The target is a bacterial response regulator transcription factor.

Target sequence: MLLTTVLIADFEKAGRATCQRLLQLEKKIKVVGEARCGLEAMTAAAKLKPRVLLLDPSGVEGEGVYLVSTILEKSPKTRIILLSERASDADILDALSQGALGYLTKPALSTYLTKAVRAVAAGEAWVPRRMVGRLIDQLAPGQA

Starting minibinder sequence: DEIEKEAKKLRKEMKKILKILKEWYEEEKKKKKKKGEDEDDEFIPLKALQLMIELIHLRKKYKKLEKKQKQ

Folding the sequences together gives this model.
């Protein structure tokens, strides 16, 4: 019986507490740490090598552009799910391009967090199907 | 000339990947309609995500080449 280890990286204490509360109900999921900023997230990921990292990049000052790719350099087997209050399609696509495997809005956490963690830990992606449609529309030849 | 040649190569590769994604996306839409299933946030296959990422990367490279052509 394998535990899925989770690191929670979010500047907001309430956000970390919400994730902790939701995940603690799952026998096969263990929160192994928390981080409040990008530097803490990188350091903790390198040390703890969690299976899944829940990352809210919006509260992480000073290095948001390449945080995902930098974390993956330090812990290549860690699978990252991004958390966001709101996200434009462009922000979501940019984060995915860095190597994140999942995306969740914070209002959706109570419904989907556990499912997303399990899917991503199993090697699947957690990206809404509609994002494929939006990428297709964004690159449609009629705009050129 | 080398910039234009590279840009043409990137456009060709982007069109190839876009075609694969369009075909997959349309097929998935037909499957969901036939089953009458919930349109909930189903995760996509990892291979579909990988193609999306490659397409985004190629577009960024293409945009950089366009910028160079305009000096």
């Amino acid at each position: 019986m394998l535990l899925t280890t989770v690191l929670i990286a979010d500047f907001e204490k309430a956000g970390r507490a919400t994730c902790q509360r939701l995940l603690q109900l799952e026998k096969k999921i263990k929160v192994v740490g928390e981080a409040r900023c990008g530097l803490e997230a990188m350091t903790a990921a390198a040390k703890l090598k969690p299976r899944v990292l829940l990352l809210d990049p919006s509260g992480v000052e000073g290095e948001g552009v390449y945080l995902v790719s930098t974390i993956l350099e330090k812990s290549p087997k860690t699978r990252i799910i991004l958390l966001s209050e709101r996200a434009s399609d462009a922000d979501i696509l940019d984060a995915l391009s860095q190597g994140a495997l999942g995306y969740l809005t914070k209002p959706a956490l109570s419904t989907y967090l556990t499912k997303a963690v399990r899917a991503v830990a199993a090697g699947e992606a957690w990206v809404p199907r509609r994002m494929v449609g939006r990428l297709i529309d964004q690159l449609a030849p009629g705009q050129a | 000339d080398e910039i234009e040649k590279e840009a043409k190569k990137l456009r060709k590769e982007m069109k190839k990947i876009l075609k694969i994604l369009k075909e997959w996306y349309e097929e998935e839409k037909k499957k969901k309609k036939k089953k009458g299933e919930d349109e909930d946030d189903e995760f996509i296959p990892l291979k579909a995500l990988q193609l999306m990422i490659e397409l985004i990367h190629l577009r960024k490279k293409y945009k950089k080449l366009e910028k160079k052509q305009k000096q």

Every structure described here, and every gain, loss or neutral effect, was computed rather than measured.

Bearing the E39D mutation, the binder was predicted to bind about as strongly as the starting design, which remained the incumbent. In the binder's loop, E39 had formed a salt bridge with target R129, whereas the shorter aspartate only grazed that arginine. The bridge therefore seemed dispensable in this setting.

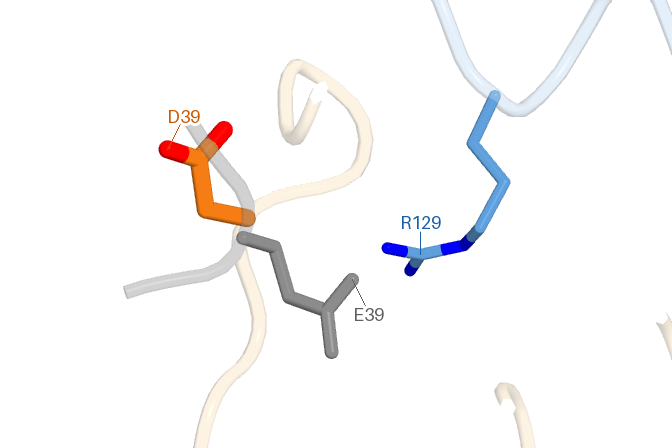
E39D beside target R129, with the old side chain in gray, the new one in orange and the target in blue. The close-ups each come from a single predicted structure, whose polar contacts are dashed; the text goes by what most predictions agree on, which may be fewer bonds.

The next step, E39D/D40N/I44K, appeared to leave predicted affinity lower, and was dropped. The variant could not be placed reliably on the target, so its contacts are unknown. Loop residue D40 had made no lasting contact, but I44 had rested against target V127, R129 and V132. A lysine beside valines and an arginine was a plausible liability, though it was not tested alone.

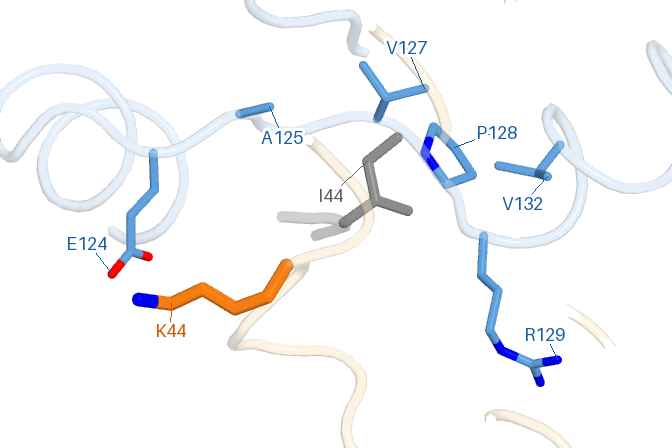
I44K, overlaid on the earlier design's pose, with target E124, A125, V127, P128, R129 and V132.

L46I was predicted to leave binding essentially unchanged, and was not kept. In the binder's second helix, leucine had brushed target L101, G123 and A125, while isoleucine settled against E124 and A125. Moving the branch point of the side chain gave closer contact without evident benefit.

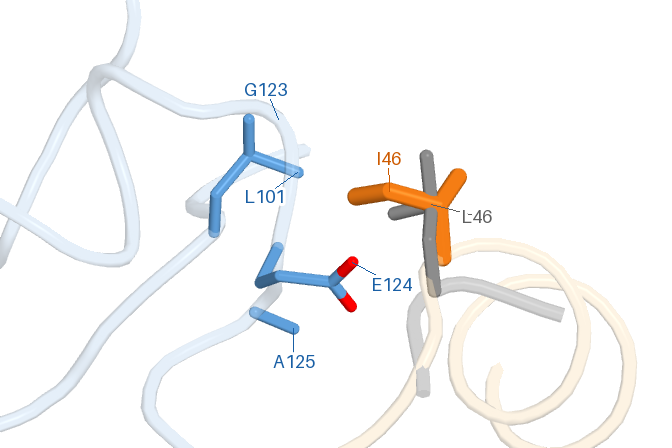
L46I with target L101, G123, E124 and A125.

For the E42D/R59H variant, computed affinity rose, making it the new incumbent. Loop position 42 stayed acidic and still only skimmed target V127, P128 and R129. In the second helix, histidine lay against target L139 as arginine had. These similar contacts do not explain the gain, and neither mutation can be credited alone.

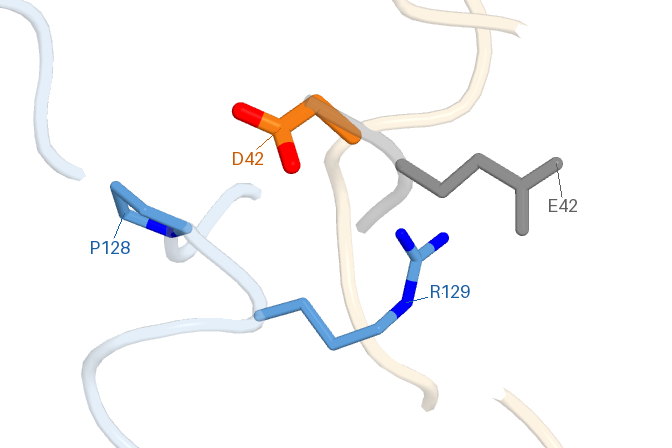
E42D near target P128 and R129.

L18F was expected to improve binding, and was carried forward. In the binder's first helix, leucine had contacted only target I136, whereas phenylalanine also reached L139 and A140. The larger ring probably helped by covering more of this nonpolar patch and shielding it from water.

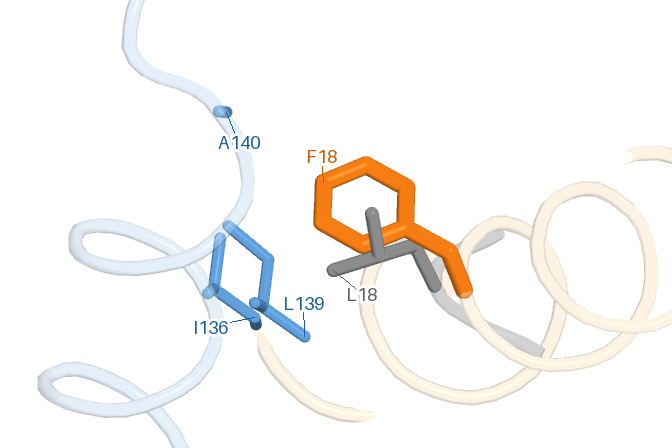
L18F with target I136, L139 and A140.

With D42P, the binder was modelled as binding less strongly, so D42 stayed. In the incumbent, the backbone of this loop residue now hydrogen-bonded to that of target R129. Proline lay against target Y112 and W126 instead, and binder L21 lost contact with target V132. Proline has no amide hydrogen and restricts backbone geometry, either of which could have disrupted the pairing.

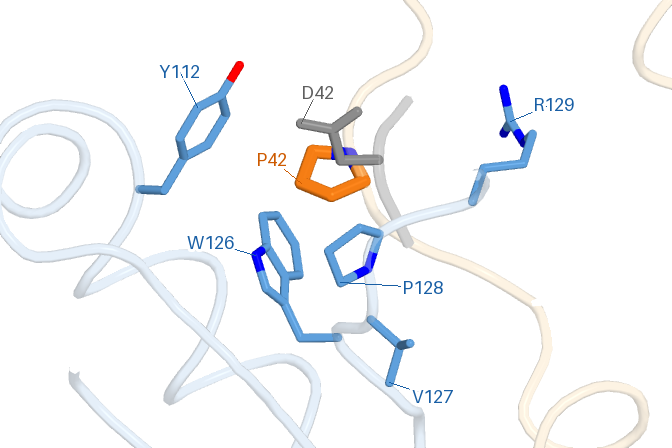
D42P with target Y112, W126, V127, P128 and R129.

D41V/I53Q/I56M appeared to leave predicted affinity higher, and all three mutations joined the incumbent. In the loop, V41 met target Y112, where aspartate had found no regular partner. In the second helix, Q53 traded isoleucine's packing against target L96 and S97 for hydrogen bonding to the backbone of L96 and A100. The flexible M56 kept contact with target L93, S97 and L135 and added L96.

Elsewhere, binder K32 and E39 gained packing against target R129, and E39 also paired with its backbone, while binder L21 and L49 parted from target V132 and L96, respectively. Both the polar and the nonpolar additions may have helped, but their shares could not be separated.

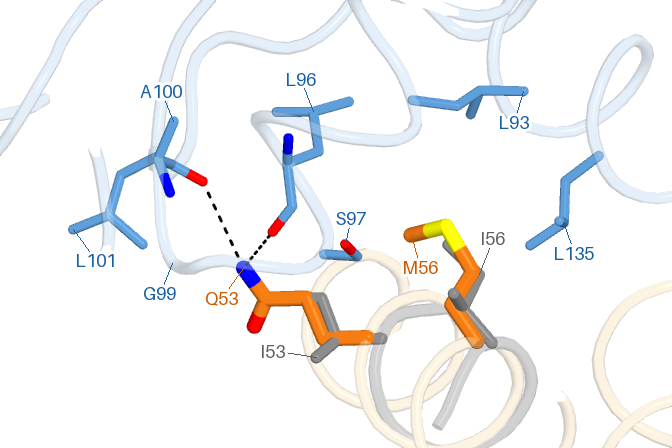
I56M and I53Q with target L93, L96, S97, G99, A100, L101 and L135.

In our calculations, K22R/Y25H/F43G was predicted to weaken binding, and was set aside. In the first helix, R22 had only a glancing contact with target I136, against which lysine had packed. H25 retained target V132, G133 and I136 but lost R129, which binder W24 now touched. In the loop, glycine gave up the ring that had covered target W126, V127 and P128, and scarcely reached V127. Thinner packing at any of these sites could have been responsible.

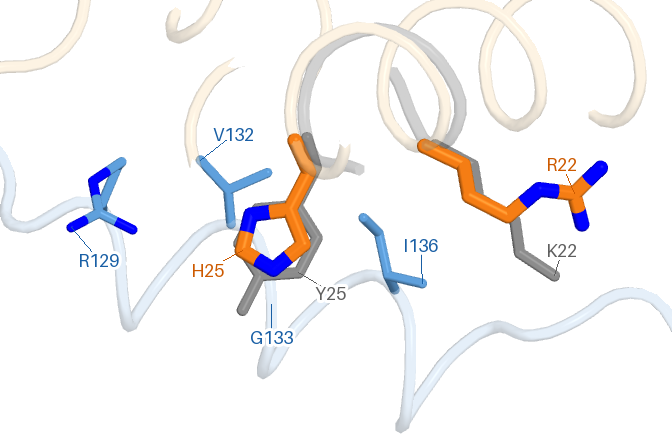
Y25H and K22R with target R129, V132, G133 and I136.

For Y25H/D42P/Q50R, modelled affinity fell relative to the incumbent, which was retained. H25 again failed to reach target R129, and positions 39 and 42 of the binder both lost their backbone bonds and salt bridges to it. In the second helix, R50 brushed target L101, where glutamine had made no stable contact. A loosened hold around R129 seemed the likeliest cause.

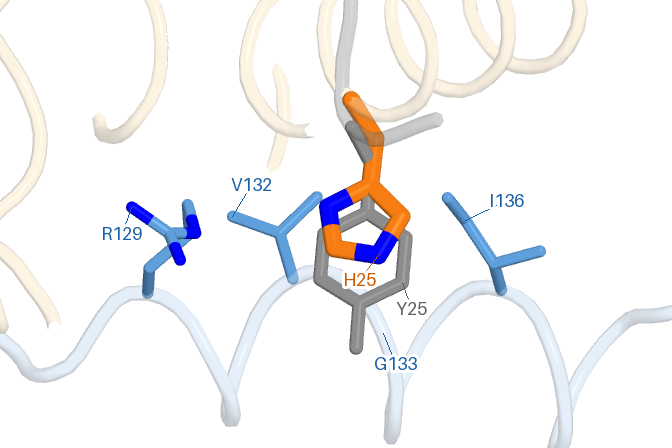
Y25H with target R129, V132, G133 and I136.

K22R/D42P/F43G was expected to weaken binding greatly, and was discarded. This time R22 kept the packing against target I136. P42 exchanged aspartate's bonds to target R129 for contact with W126, and G43 made a backbone hydrogen bond to target V127 in place of the ring's packing. Binder Y25 and E39 stopped packing against R129, and binder F18 left target L139. New links from binder E37 to target R129 and from binder I44 to target A125 evidently did not compensate.

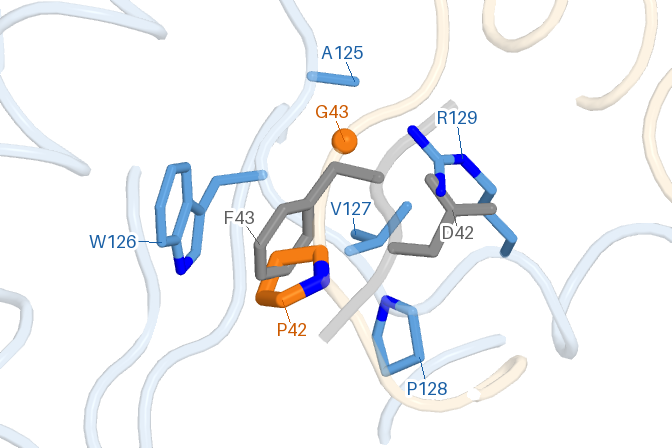
F43G and D42P with target A125, W126, V127, P128 and R129.

Carrying K29E/D40V/M52L, the binder was predicted to bind far less strongly, and the incumbent stood. E29, in the first helix, turned a marginal contact with target R129 into a salt bridge. V40 forfeited the bridge that D40 by then made to target R130, and merely grazed Y112. In the second helix, M52 had spanned target M131, V132 and L135, but the shorter, branched leucine reached only L135.

The first helix also changed partners. Binder W24 and Y25 lost target V132 and binder F18 lost target L139, while binder K15, L21 and K22 picked up target P141, I136 and D137, respectively. Uncovering V132 may have outweighed these additions, although no mutation was isolated.

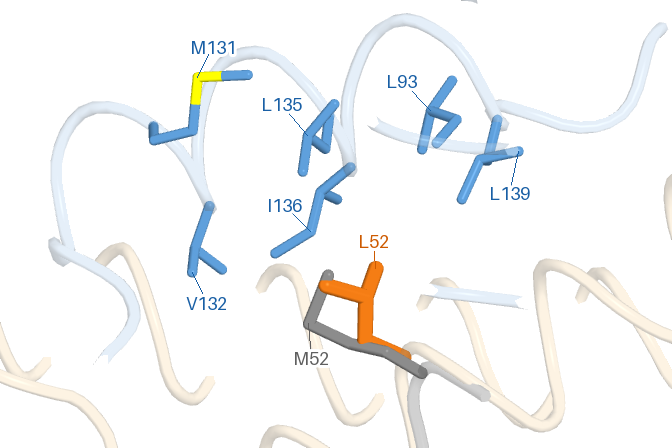
M52L with target L93, M131, V132, L135, I136 and L139.

Q50R alone seemed to leave computed affinity where it was, and was not adopted. Arginine again made only fleeting contact with target L101, and binder L21 regained target V132. This suggested that the earlier decline with Y25H/D42P/Q50R had come mainly from the other two mutations.

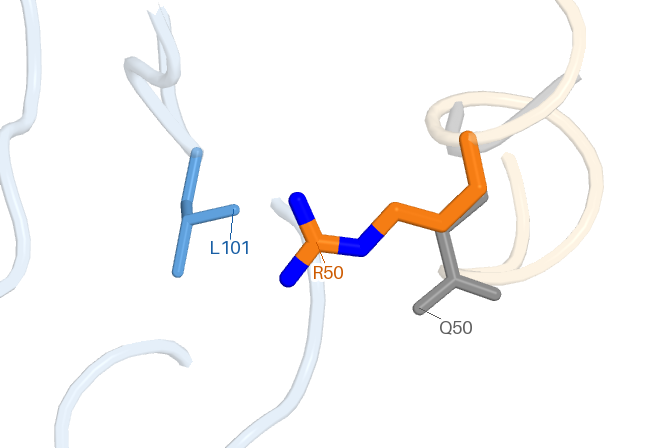
Q50R near target L101.

Y25W/E39D/L49Q was predicted to weaken binding sharply, and was rejected. W25 touched the same target residues as tyrosine, but D39 lost glutamate's bonds to target R129 and its packing against R130. In the second helix, Q49 kept target L101 and A125 and hydrogen-bonded to the backbone of A100, but lost V127.

Binder D42 and I44 also lost their backbone pairing with the target, despite some new packing by D42 and F43, and binder K60 lost its salt bridge to target D94. A polar group in a nonpolar site and a disturbed loop were both plausible causes. E39D had been neutral earlier, but E39 had since become more engaged.

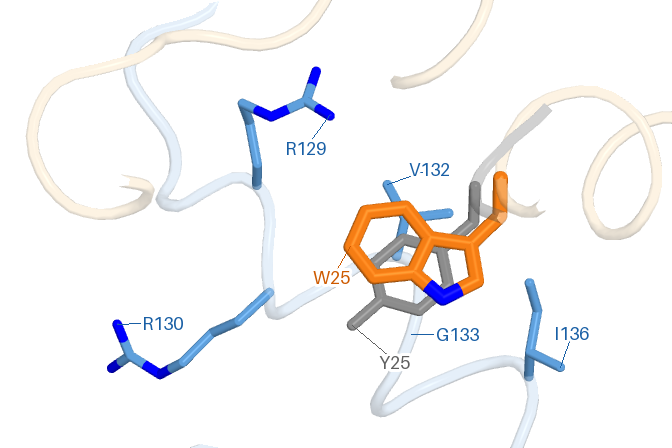
Y25W with target R129, R130, V132, G133 and I136.

For the P45F variant, predicted affinity fell, so proline was kept. Either residue at this loop position only skirted target A125. Binder E39 lost its backbone bond to target R129, although binder W24 gained contact with that arginine. Proline may have served to shape the loop, a role that a larger hydrophobic group could not fill.

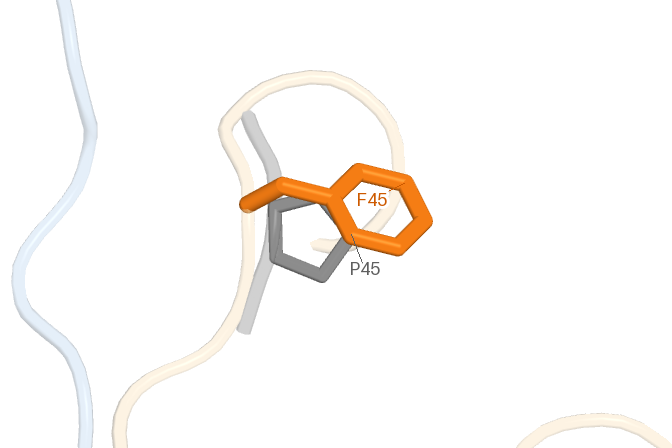
P45F in the binder's loop, with no target residue near enough to be drawn.

D42P/F43G was expected to weaken binding severely, and was not carried forward. P42 lay against target W126 and V127 instead of bonding to R129, and G43 again offered a backbone bond to V127 in place of aromatic packing. Binder Y25 and E39 lost their packing against R129, E39 lost its salt bridge too, and the positive charge of binder K32 sat close to that arginine. Fresh contacts from binder D38 to R129 and binder L49 to target L96 were apparently too little. The loop pair thus sufficed for a large predicted loss without K22R.

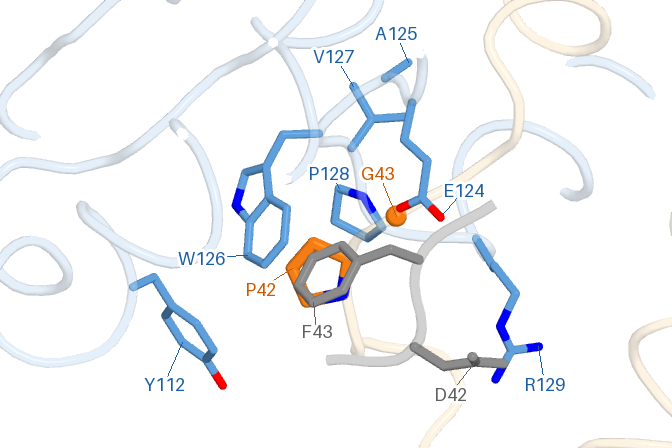
F43G and D42P with target Y112, E124, A125, W126, V127, P128 and R129.

Bearing P45A, the binder was computed to bind less strongly, and the incumbent was unchanged. Alanine, like proline, hardly touched target A125, so the contacts offer no explanation. Since a small and a large replacement both fared worse, proline's constraint on the backbone was probably what mattered.

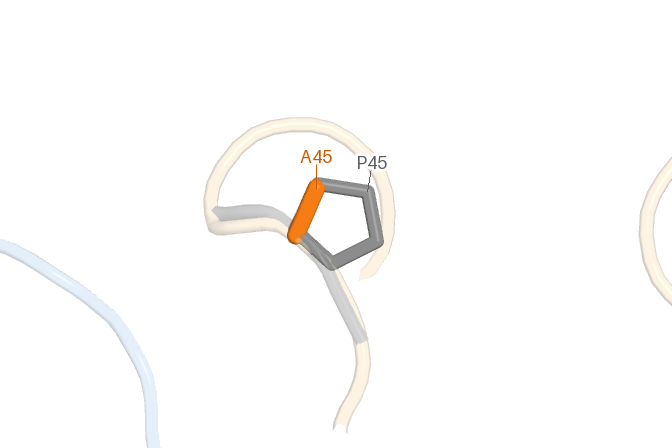
P45A in the binder's loop, with no target residue within drawing range.

W24T appeared to leave predicted affinity far lower, and was dropped. From the first helix, tryptophan had reached target V132, whereas the small, polar threonine made no lasting target contact. In the loop, E39 and I44 lost their backbone-to-backbone bonds with target R129 and V127, and E39 left target R130. A different hydrogen bond linked E39 to R129, and binder L49 regained target L96. The bulky ring may have supported the loop as well as covering V132.

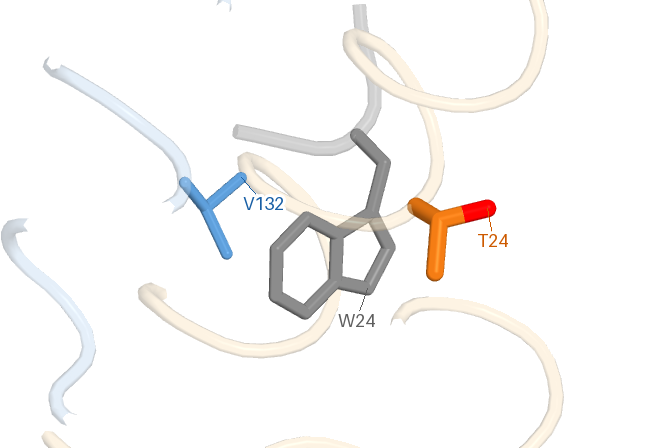
W24T near target V132.

The best design overall carried L18F/D41V/E42D/I53Q/I56M/R59H. It was predicted to bind far better than the starting design, with a confidently modelled interface.

Final sequence: DEIEKEAKKLRKEMKKIFKILKEWYEEEKKKKKKKGEDEDVDFIPLKALQLMQELMHLHKKYKKLEKKQKQ

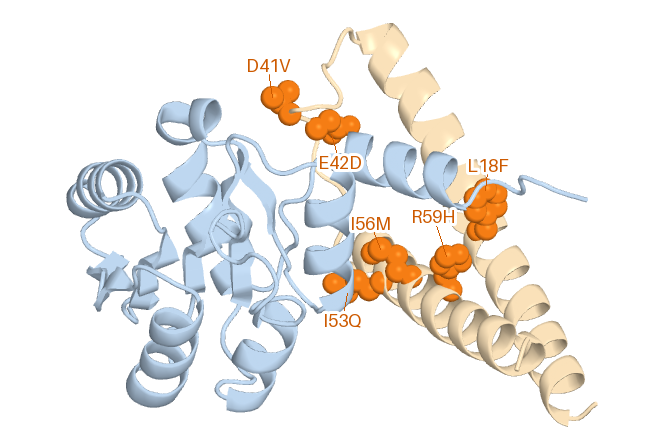
The whole final complex, with the target in pale blue, the binder in pale orange and the side chains that differ from the start as orange spheres.

Taken together, the predictions favored broad nonpolar coverage of the target from M131 to A140. That meant aromatic residues at binder positions 18, 24 and 25, backed by M52 and L55, with single mutations supporting F18 and W24 directly. Nearby, the preferred design had hydrophobic L49 against target L101, A125 and V127, flexible M56 against target L93 and L96, and polar Q53 bonding to the target backbone. H59 lay on target L139, and basic K60 paired with target D94. None of those five was tested alone.

In the loop, the predictions favored acidic residues at 39, 40 and 42 facing target R129 and R130, hydrophobic V41, F43 and I44, proline at 45, and backbone pairing with target V127 and R129. They argued against shrinking W24, replacing P45 or placing proline at 42, especially alongside glycine at 43. Combinations that put polar side chains at 44 or 49, histidine at 25 or leucine at 52 also fared poorly, and new salt bridges did not rescue variants that had lost packing around target R129 and V132.